# Fitting a nanobody to an acidic helical surface

The site considered here, on a prophage protein from Lactobacillaceae, poses a mixed chemical problem. Its helices carry many acidic side chains, which are costly to strip of water, interspersed with aromatic and aliphatic ones, which favor burial. A binder, here a nanobody (VHH), has to accommodate both.

Target sequence: MKKTKDLDELVFEAGSLVTSIDALDDFVYDYFVNKNIDHSEKLSGLITVIKQYAENHYTDIDDLNTFGGDEQ

Starting nanobody: QVQLQESGGGLVQAGGSLRLSCAASGNITSFDKMGWYRQAPGKEREFVASILGRTVTKYADSVKGRFTISRDNAKNTVYLQMNSLKPEDTAVYYCAVLGLSGRGSPDDVDYWGQGTQVTVSS

Predicted starting complex, target first:
């Protein structure tokens, strides 16, 4: 049987995805965009879209984990 | 091992502004989640704001629209811009490094700063 992940695990994975995409964005800027490599704008644009989805996802599930508890 | 040092606290009149800084040193990665907590006299330490990477921010409801968390390009220094300050913002403000999956509880903080006093007079 597949183990069911809890919300803490999912938030951690989503956060790791955001930080990984941030690192990729920095790499692409430093080695492609800043050096005017052909097609750099298209690659940077794709990373921007993917980063936005990952950030939205992390924010949504982190808010559930932070506010979904009935600690009030 | 990580060390956190806050600065920028002080006395300010209600409606005023302050900017807190937190310099991180030691074995911290540039993409860790960092944030600010505060503790008023006689109260528990409470979450104020956090930042993941350079762009993903979260705020306590009591400070939304008035406080802004940001981070330098090297991600070793985190800032808290505090505008429209109120007497109830009076507290010791602590810089923190958080786990990615924490619920904002002080128990989820990996490293604390020493704290800086912010006092807002009416």
């Amino acid at each position: 049987m597949k183990k069911t992940k809890d919300l803490d695990e999912l938030v951690f994975e989503a956060g790791s995805l955001v930080t990984s995409i941030d690192a990729l964005d920095d790499f692409v800027y430093d080695y492609f965009v800043n050096k005017n490599i052909d097609h750099s704008e298209k690659l940077s644009g794709l990373i921007t879209v993917i980063k936005q989805y990952a950030e939205n996802h992390y924010t949504d599930i982190d808010d559930l984990n932070t506010f979904g508890g009935d600690e009030q | 091992q990580v060390q956190l040092q806050e600065s920028g606290g002080g006395l300010v009149q209600a409606g005023g502004s302050l900017r807190l800084s937190c310099a991180a040193s030691g074995n911290i990665t540039s993409f860790d989640k960092m944030g600010w907590y505060r503790q008023a006299p006689g109260k528990e330490r409470e979450f104020v704001a956090s930042i993941l990477g350079r762009t993903v921010t979260k705020y306590a409801d009591s400070v939304k629209g008035r406080f802004t968390i940001s981070r330098d390009n090297a991600k070793n220094t985190v800032y808290l811009q505090m505008n429209s300050l109120k007497p109830e913002d009076t507290a010791v403000y602590y810089c923190a490094v958080l786990g990615l999956s924490g619920r904002g509880s002080p128990d989820d903080v990996d490293y604390w700063g020493q704290g800086t006093q912010v006092t807002v007079s009416s």

Residues are numbered sequentially along each chain, without an antibody numbering scheme. All structures and binding changes described here are computational predictions, not experimental observations. Each round applies substitutions to the baseline, the best design so far.

## Round 1: S101F/R103N

The starting nanobody has no reliably modelled pose, so Ser101 and Arg103 in its CDR3 have no assignable partners. S101F/R103N adds an aromatic ring and removes a positive charge. The variant's affinity is estimated to be lower than the baseline's. Its placement is also uncertain, leaving no contacts to explain the decline.

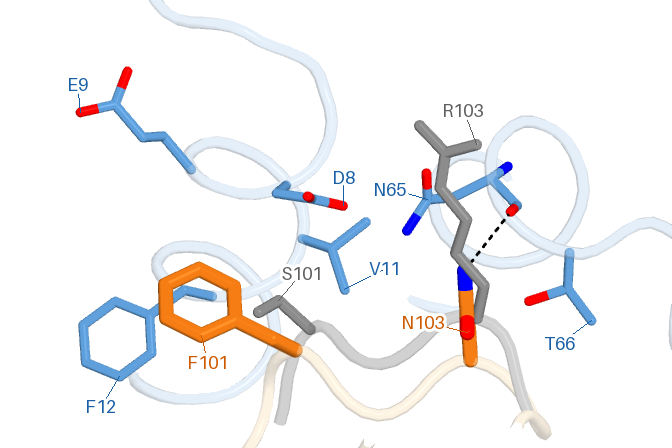
S101F/R103N near target Asp8, Phe12 and Asn65, with old side chains in gray, new ones in orange and target residues in blue. Each close-up shows one of several predicted models, with close polar atoms joined by dashes; only those that persist from model to model count as bonds in the text.

## Round 2: L52E/V56P

In CDR2, L52E/V56P replaces two aliphatic residues, whose partners are unknown, with an acid and a proline. The binder is predicted to hold the target less firmly. No dependable pose emerges, although added negative charge may be unwelcome on so acidic a surface.

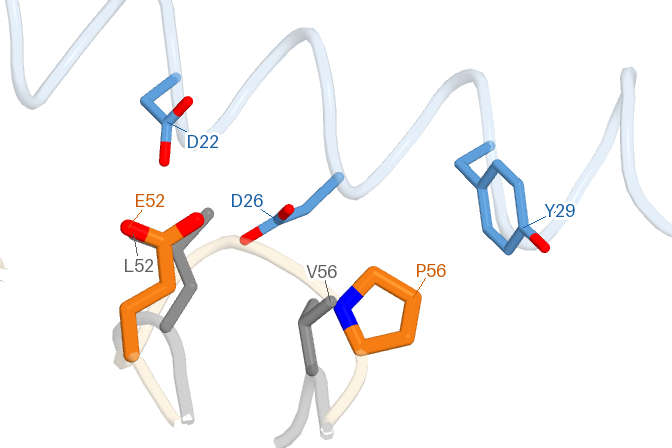
L52E/V56P near target Asp22, Asp26 and Tyr29, with the old binder laid onto the new pose.

## Round 3: K58H

K58H exchanges a CDR2 lysine, with no established contacts, for a shorter and mostly neutral histidine. Checked in silico, it looks like a downgrade. The pose remains unresolved, so the lost charge is only a possible cause.

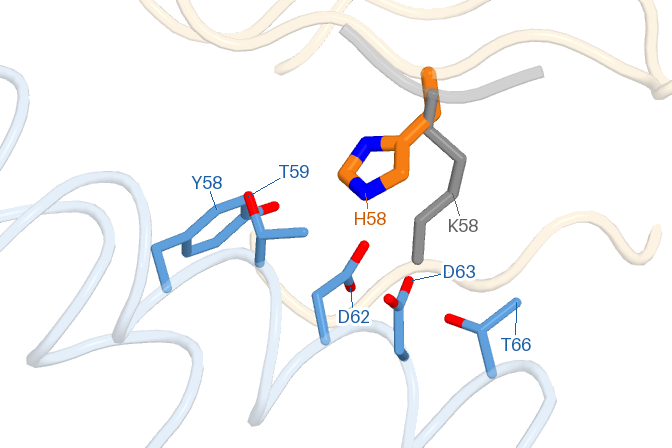
K58H beside target Tyr58, Asp62, Asp63 and Thr66.

## Round 4: R54K/V56L

R54K/V56L preserves a positive charge and lengthens an aliphatic side chain in CDR2, again at positions without known partners. In predicted binding, the pair makes the nanobody inferior to the baseline. With no trustworthy pose, neither substitution can be singled out.

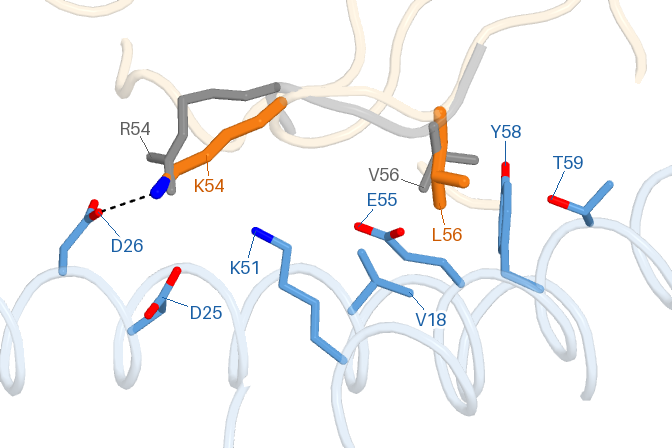
R54K/V56L with target Val18, Asp25, Asp26, Glu55 and Tyr58.

## Round 5: K58G

K58G removes the side chain of binder Lys58, whose partners are still undefined. Affinity is estimated to fall below the baseline's. The model again settles on no pose, but this result and K58H together suggest that the lysine contributes something. The starting sequence remains the baseline.

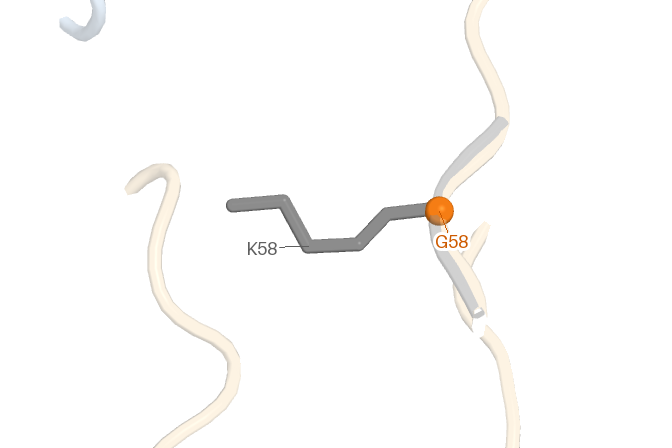
K58G, with the old binder laid onto the new pose and no target residue close enough to draw.

## Round 6: G53R/R54K

Neither Gly53 nor Arg54 in CDR2 has an assigned contact. With G53R/R54K, which adds a net positive charge, the binder is predicted to hold the target more firmly, and the variant becomes the baseline.

A defined pose now appears. Arg53 lies against target Thr19 and Asp22 and forms salt bridges with Asp22 and Asp26, while Lys54 makes no persistent contact. Arginine's broad guanidinium group suits neighboring carboxylates, which suggests an anchoring role, though the two substitutions are not tested separately.

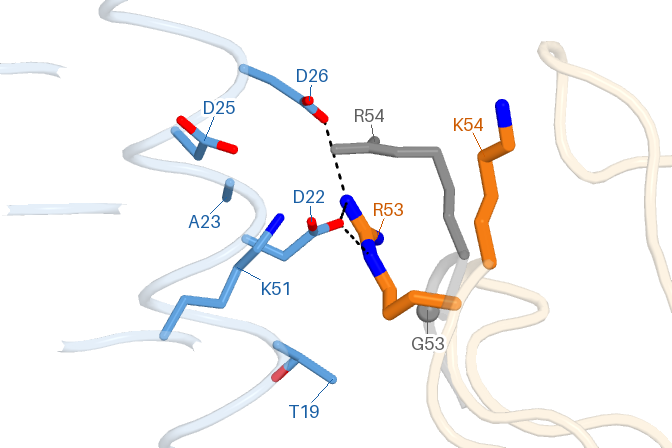
G53R/R54K with target Thr19, Asp22, Asp25 and Asp26.

## Round 7: L52I/K58R

Binder Leu52 rests on target Val18 and Tyr58, while binder Lys58 pairs with target Asp62 and Asp63 and hydrogen-bonds to Thr66. L52I/K58R keeps the chemical class of both. In silico, it looks like a step down.

Ile52 retains target Tyr58 but loses Val18, and Arg58 keeps the salt bridges but loses the bond to Thr66. In CDR1, Phe31 replaces Asp32 against target Thr19, and Arg53 in CDR2 gains target Ala23. Shape may matter as much as chemical class here.

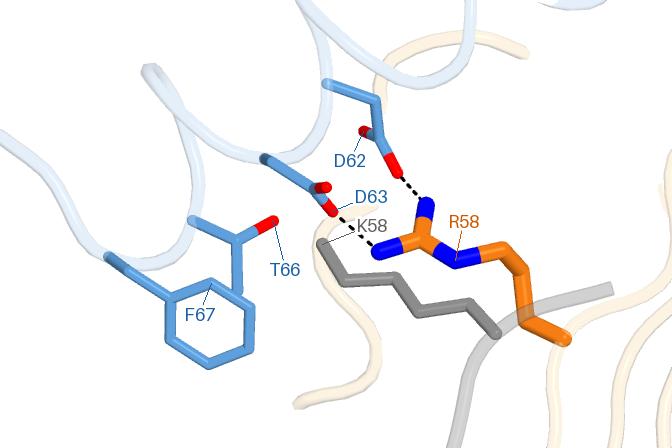
K58R beside target Asp62, Asp63, Thr66 and Phe67.

## Round 8: L100W/S105M

In CDR3, Leu100 nestles against target Phe12, Gly15 and Ser16, and its backbone hydrogen-bonds to target Tyr58. Ser105 has no lasting contact. L100W/S105M enlarges both, and is predicted to leave the binder far inferior to the baseline.

The pose is no longer reliable. A tryptophan may be too bulky for a space that leucine fills close to the helix backbone, although a contribution from Met105 cannot be excluded.

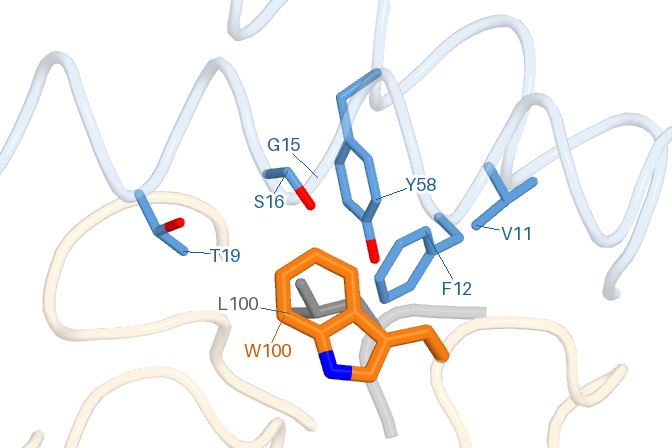
L100W with target Phe12, Gly15, Ser16 and Tyr58.

## Round 9: G104Y

Gly104 in CDR3 makes no consistent contact with the target, and G104Y gives it a large aromatic side chain. The variant's affinity is estimated to be far higher than the baseline's, and it is carried forward.

Tyr104 packs against target Asp62 and Thr66 and hydrogen-bonds to Asp62. The ring probably covers previously unused surface while also satisfying a carboxylate, which appears to outweigh the loss of packing between binder Ser101 and target Asp8.

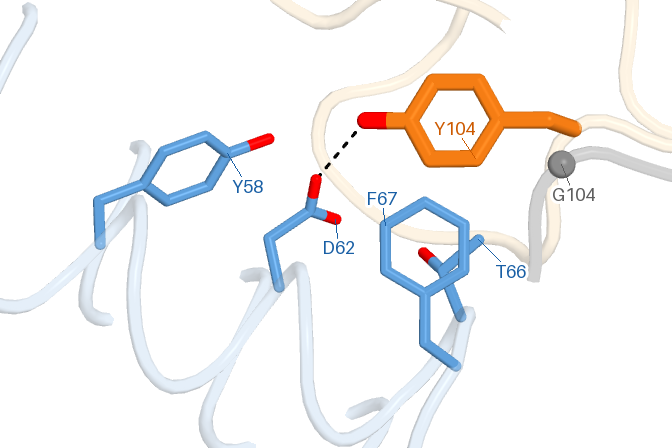
G104Y with target Tyr58, Asp62, Thr66 and Phe67.

## Round 10: T55R/Y104G

Thr55 in CDR2 hydrogen-bonds to target Glu55, and binder Tyr104 engages target Asp62 and Thr66. With T55R/Y104G, the modelled binder holds the target less firmly.

Arg55 lies against target Glu55 and forms a salt bridge with it, but also approaches the like charge of target Lys51. Binder Lys54 gains a salt bridge to target Asp22, and binder Ser101 regains Asp8. Gly104, however, forfeits the tyrosine's contacts. Given round 9, that reversal could well explain the decline, so the effect of Arg55 remains uncertain.

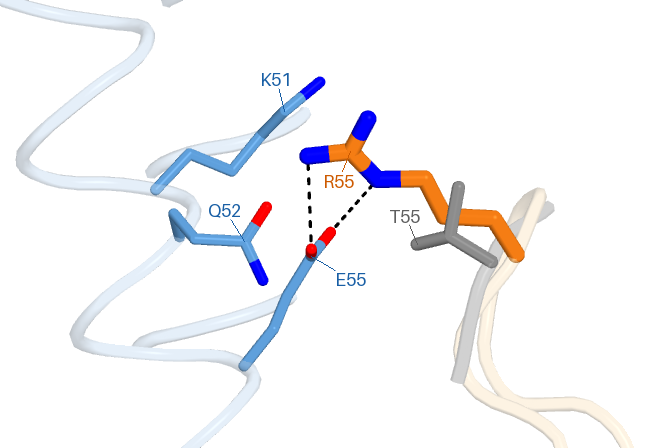
T55R beside target Lys51, Gln52 and Glu55.

## Round 11: L52I

L52I now appears alone, at the CDR2 leucine that touches target Val18 and Tyr58. The computed result looks like a downgrade.

As in round 7, Ile52 keeps target Tyr58 and loses Val18, while binder Arg53 picks up target Ala23. Isoleucine branches nearer the backbone than leucine and apparently cannot span the same hydrophobic patch.

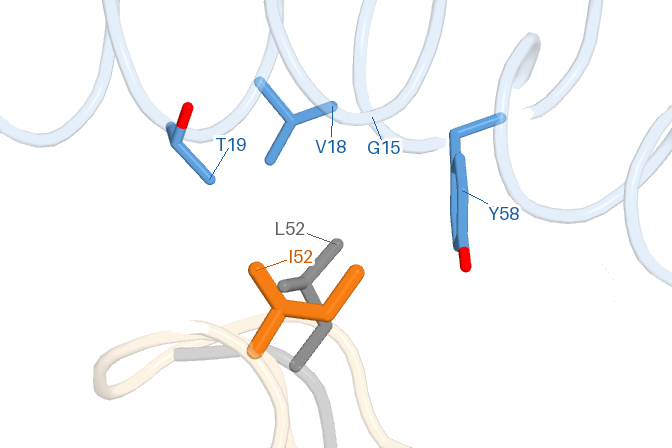
L52I with target Gly15, Val18, Thr19 and Tyr58.

## Round 12: R103K

Arg103 in CDR3 forms a salt bridge with target Asp8 and a hydrogen bond with Asn65. R103K keeps the charge on a slimmer side chain. For predicted binding, this makes the nanobody superior to the baseline, which it replaces.

Lys103 gives up the salt bridge, but lies along target Asn65 and hydrogen-bonds to it, including to its backbone. Target Asp8 now packs against binder Ser101 and accepts hydrogen bonds from that serine and the Gly102 backbone. This network plausibly seats the loop better than the ion pair does.

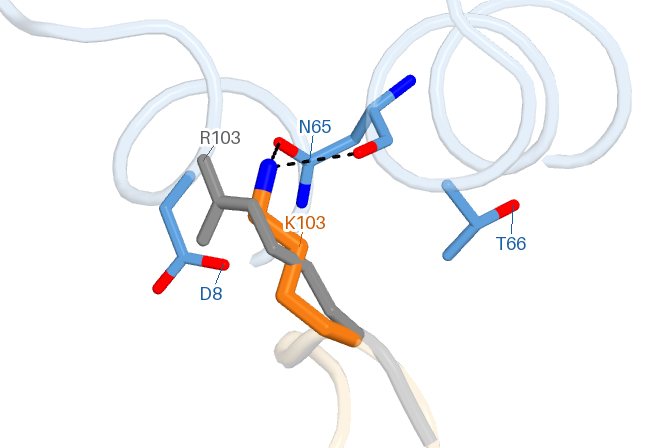
R103K with target Asp8, Asn65 and Thr66.

## Round 13: G102N

Gly102 in CDR3 hydrogen-bonds through its backbone to target Asp8, and G102N adds a polar side chain there. Affinity is estimated to be lower than the baseline's.

Asn102 loses that bond and only grazes target Asp62 and Thr66. Binder Ser101 stops packing on target Asp8 and shifts its hydrogen bond to that residue's backbone. Binder Lys103 trades its bond to the target's Asn65 backbone for a salt bridge with Asp8. Glycine probably permits a loop shape that asparagine disturbs.

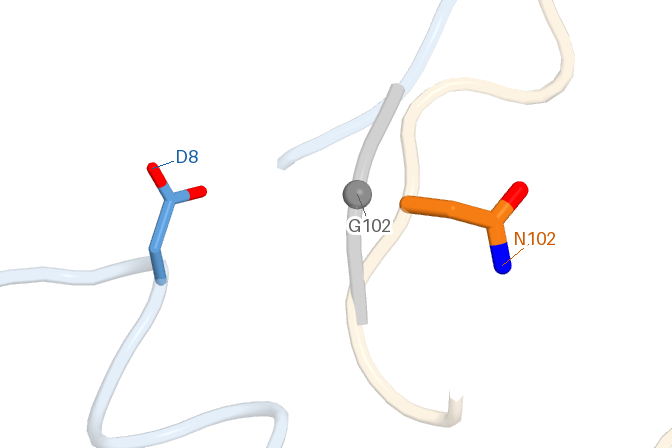
G102N near target Asp8.

## Round 14: T29S

Thr29 in CDR1 has no regular partner on the target. With T29S, which removes a methyl group, the binder is predicted to hold on about as firmly as before. Ser29 likewise makes no stable contact, consistent with a position outside the interface, and the baseline keeps its threonine.

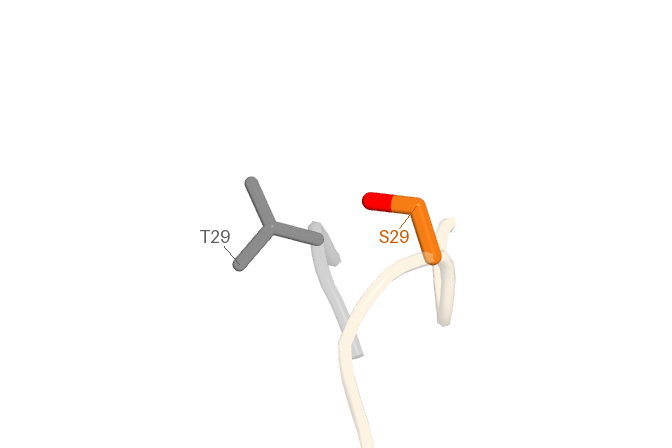
T29S, with the old binder laid onto the new pose and no target residue near enough to show.

## Round 15: L52A/S101L

Binder Leu52 contacts target Val18 and Tyr58. Binder Ser101 fits against target Asp8, Val11 and Phe12 and hydrogen-bonds to Asp8. L52A/S101L shrinks the first and enlarges the second. In silico, it looks like a severe downgrade.

The variant has no credible pose. Alanine probably leaves the hydrophobic patch uncovered, and leucine lacks the serine's hydroxyl, but the two effects cannot be separated.

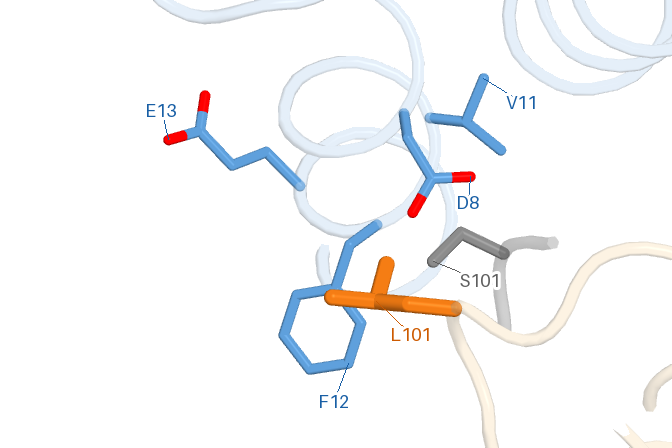
S101L near target Asp8, Val11 and Phe12, with the variant laid onto the earlier design's pose.

## Round 16: L52R

L52R puts a long, charged side chain in place of the CDR2 leucine lying on target Val18 and Tyr58. Its predicted binding is far inferior to the baseline's.

Arg52 touches target Gly15 and Tyr58 and hydrogen-bonds to Thr19 and the Gly15 backbone, but loses Val18. Elsewhere, binder Lys33 loses its bond to target Tyr58, binder Lys58 leaves Phe67, and binder Leu100 leaves Gly15. New salt bridges from binder Lys54 to target Asp26 and binder Lys103 to target Asp8 do not compensate. Arginine likely disrupts a patch that leucine fits closely.

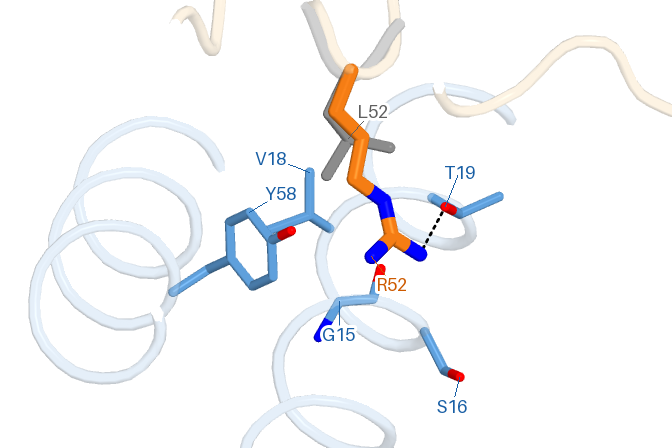
L52R with target Gly15, Val18, Thr19 and Tyr58.

## The final design

The best design is the round 12 variant, carrying G53R/R54K/R103K/G104Y. It is predicted to bind far better than the starting nanobody, with moderate confidence in the modelled interface.

Final nanobody: QVQLQESGGGLVQAGGSLRLSCAASGNITSFDKMGWYRQAPGKEREFVASILRKTVTKYADSVKGRFTISRDNAKNTVYLQMNSLKPEDTAVYYCAVLGLSGKYSPDDVDYWGQGTQVTVSS

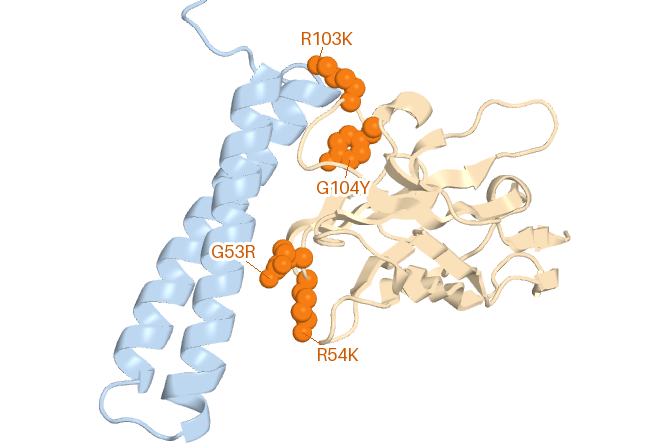
The final complex, with the target in pale blue, the binder in pale orange and side chains that differ from the start as orange spheres.

## What this target wants

The predictions favor positive charge aimed at particular acidic clusters. Binder Arg53 and framework Lys75 meet target Asp22 and Asp26, while binder Lys58 meets target Asp62 and Asp63. Between these clusters, the favored side chains are nonpolar and moderate in size: binder Leu52 on target Val18 and Tyr58, Val56 on target Glu55 and Tyr58, and Leu100 on target Phe12, Gly15 and Ser16.

In CDR3, the models favor small residues at 101 and 102 that hydrogen-bond to target Asp8, lysine at 103 against target Asn65, and tyrosine at 104 over target Asp62 and Thr66.

They disfavor replacing binder Leu52, even with isoleucine, removing the charge at binder position 58, and putting asparagine at 102. Extra bulk at 100 or 101 is also suspect, though tested only alongside other substitutions. Above all, an added salt bridge does not ensure better predicted binding when it comes at the expense of close packing and well-placed hydrogen bonds.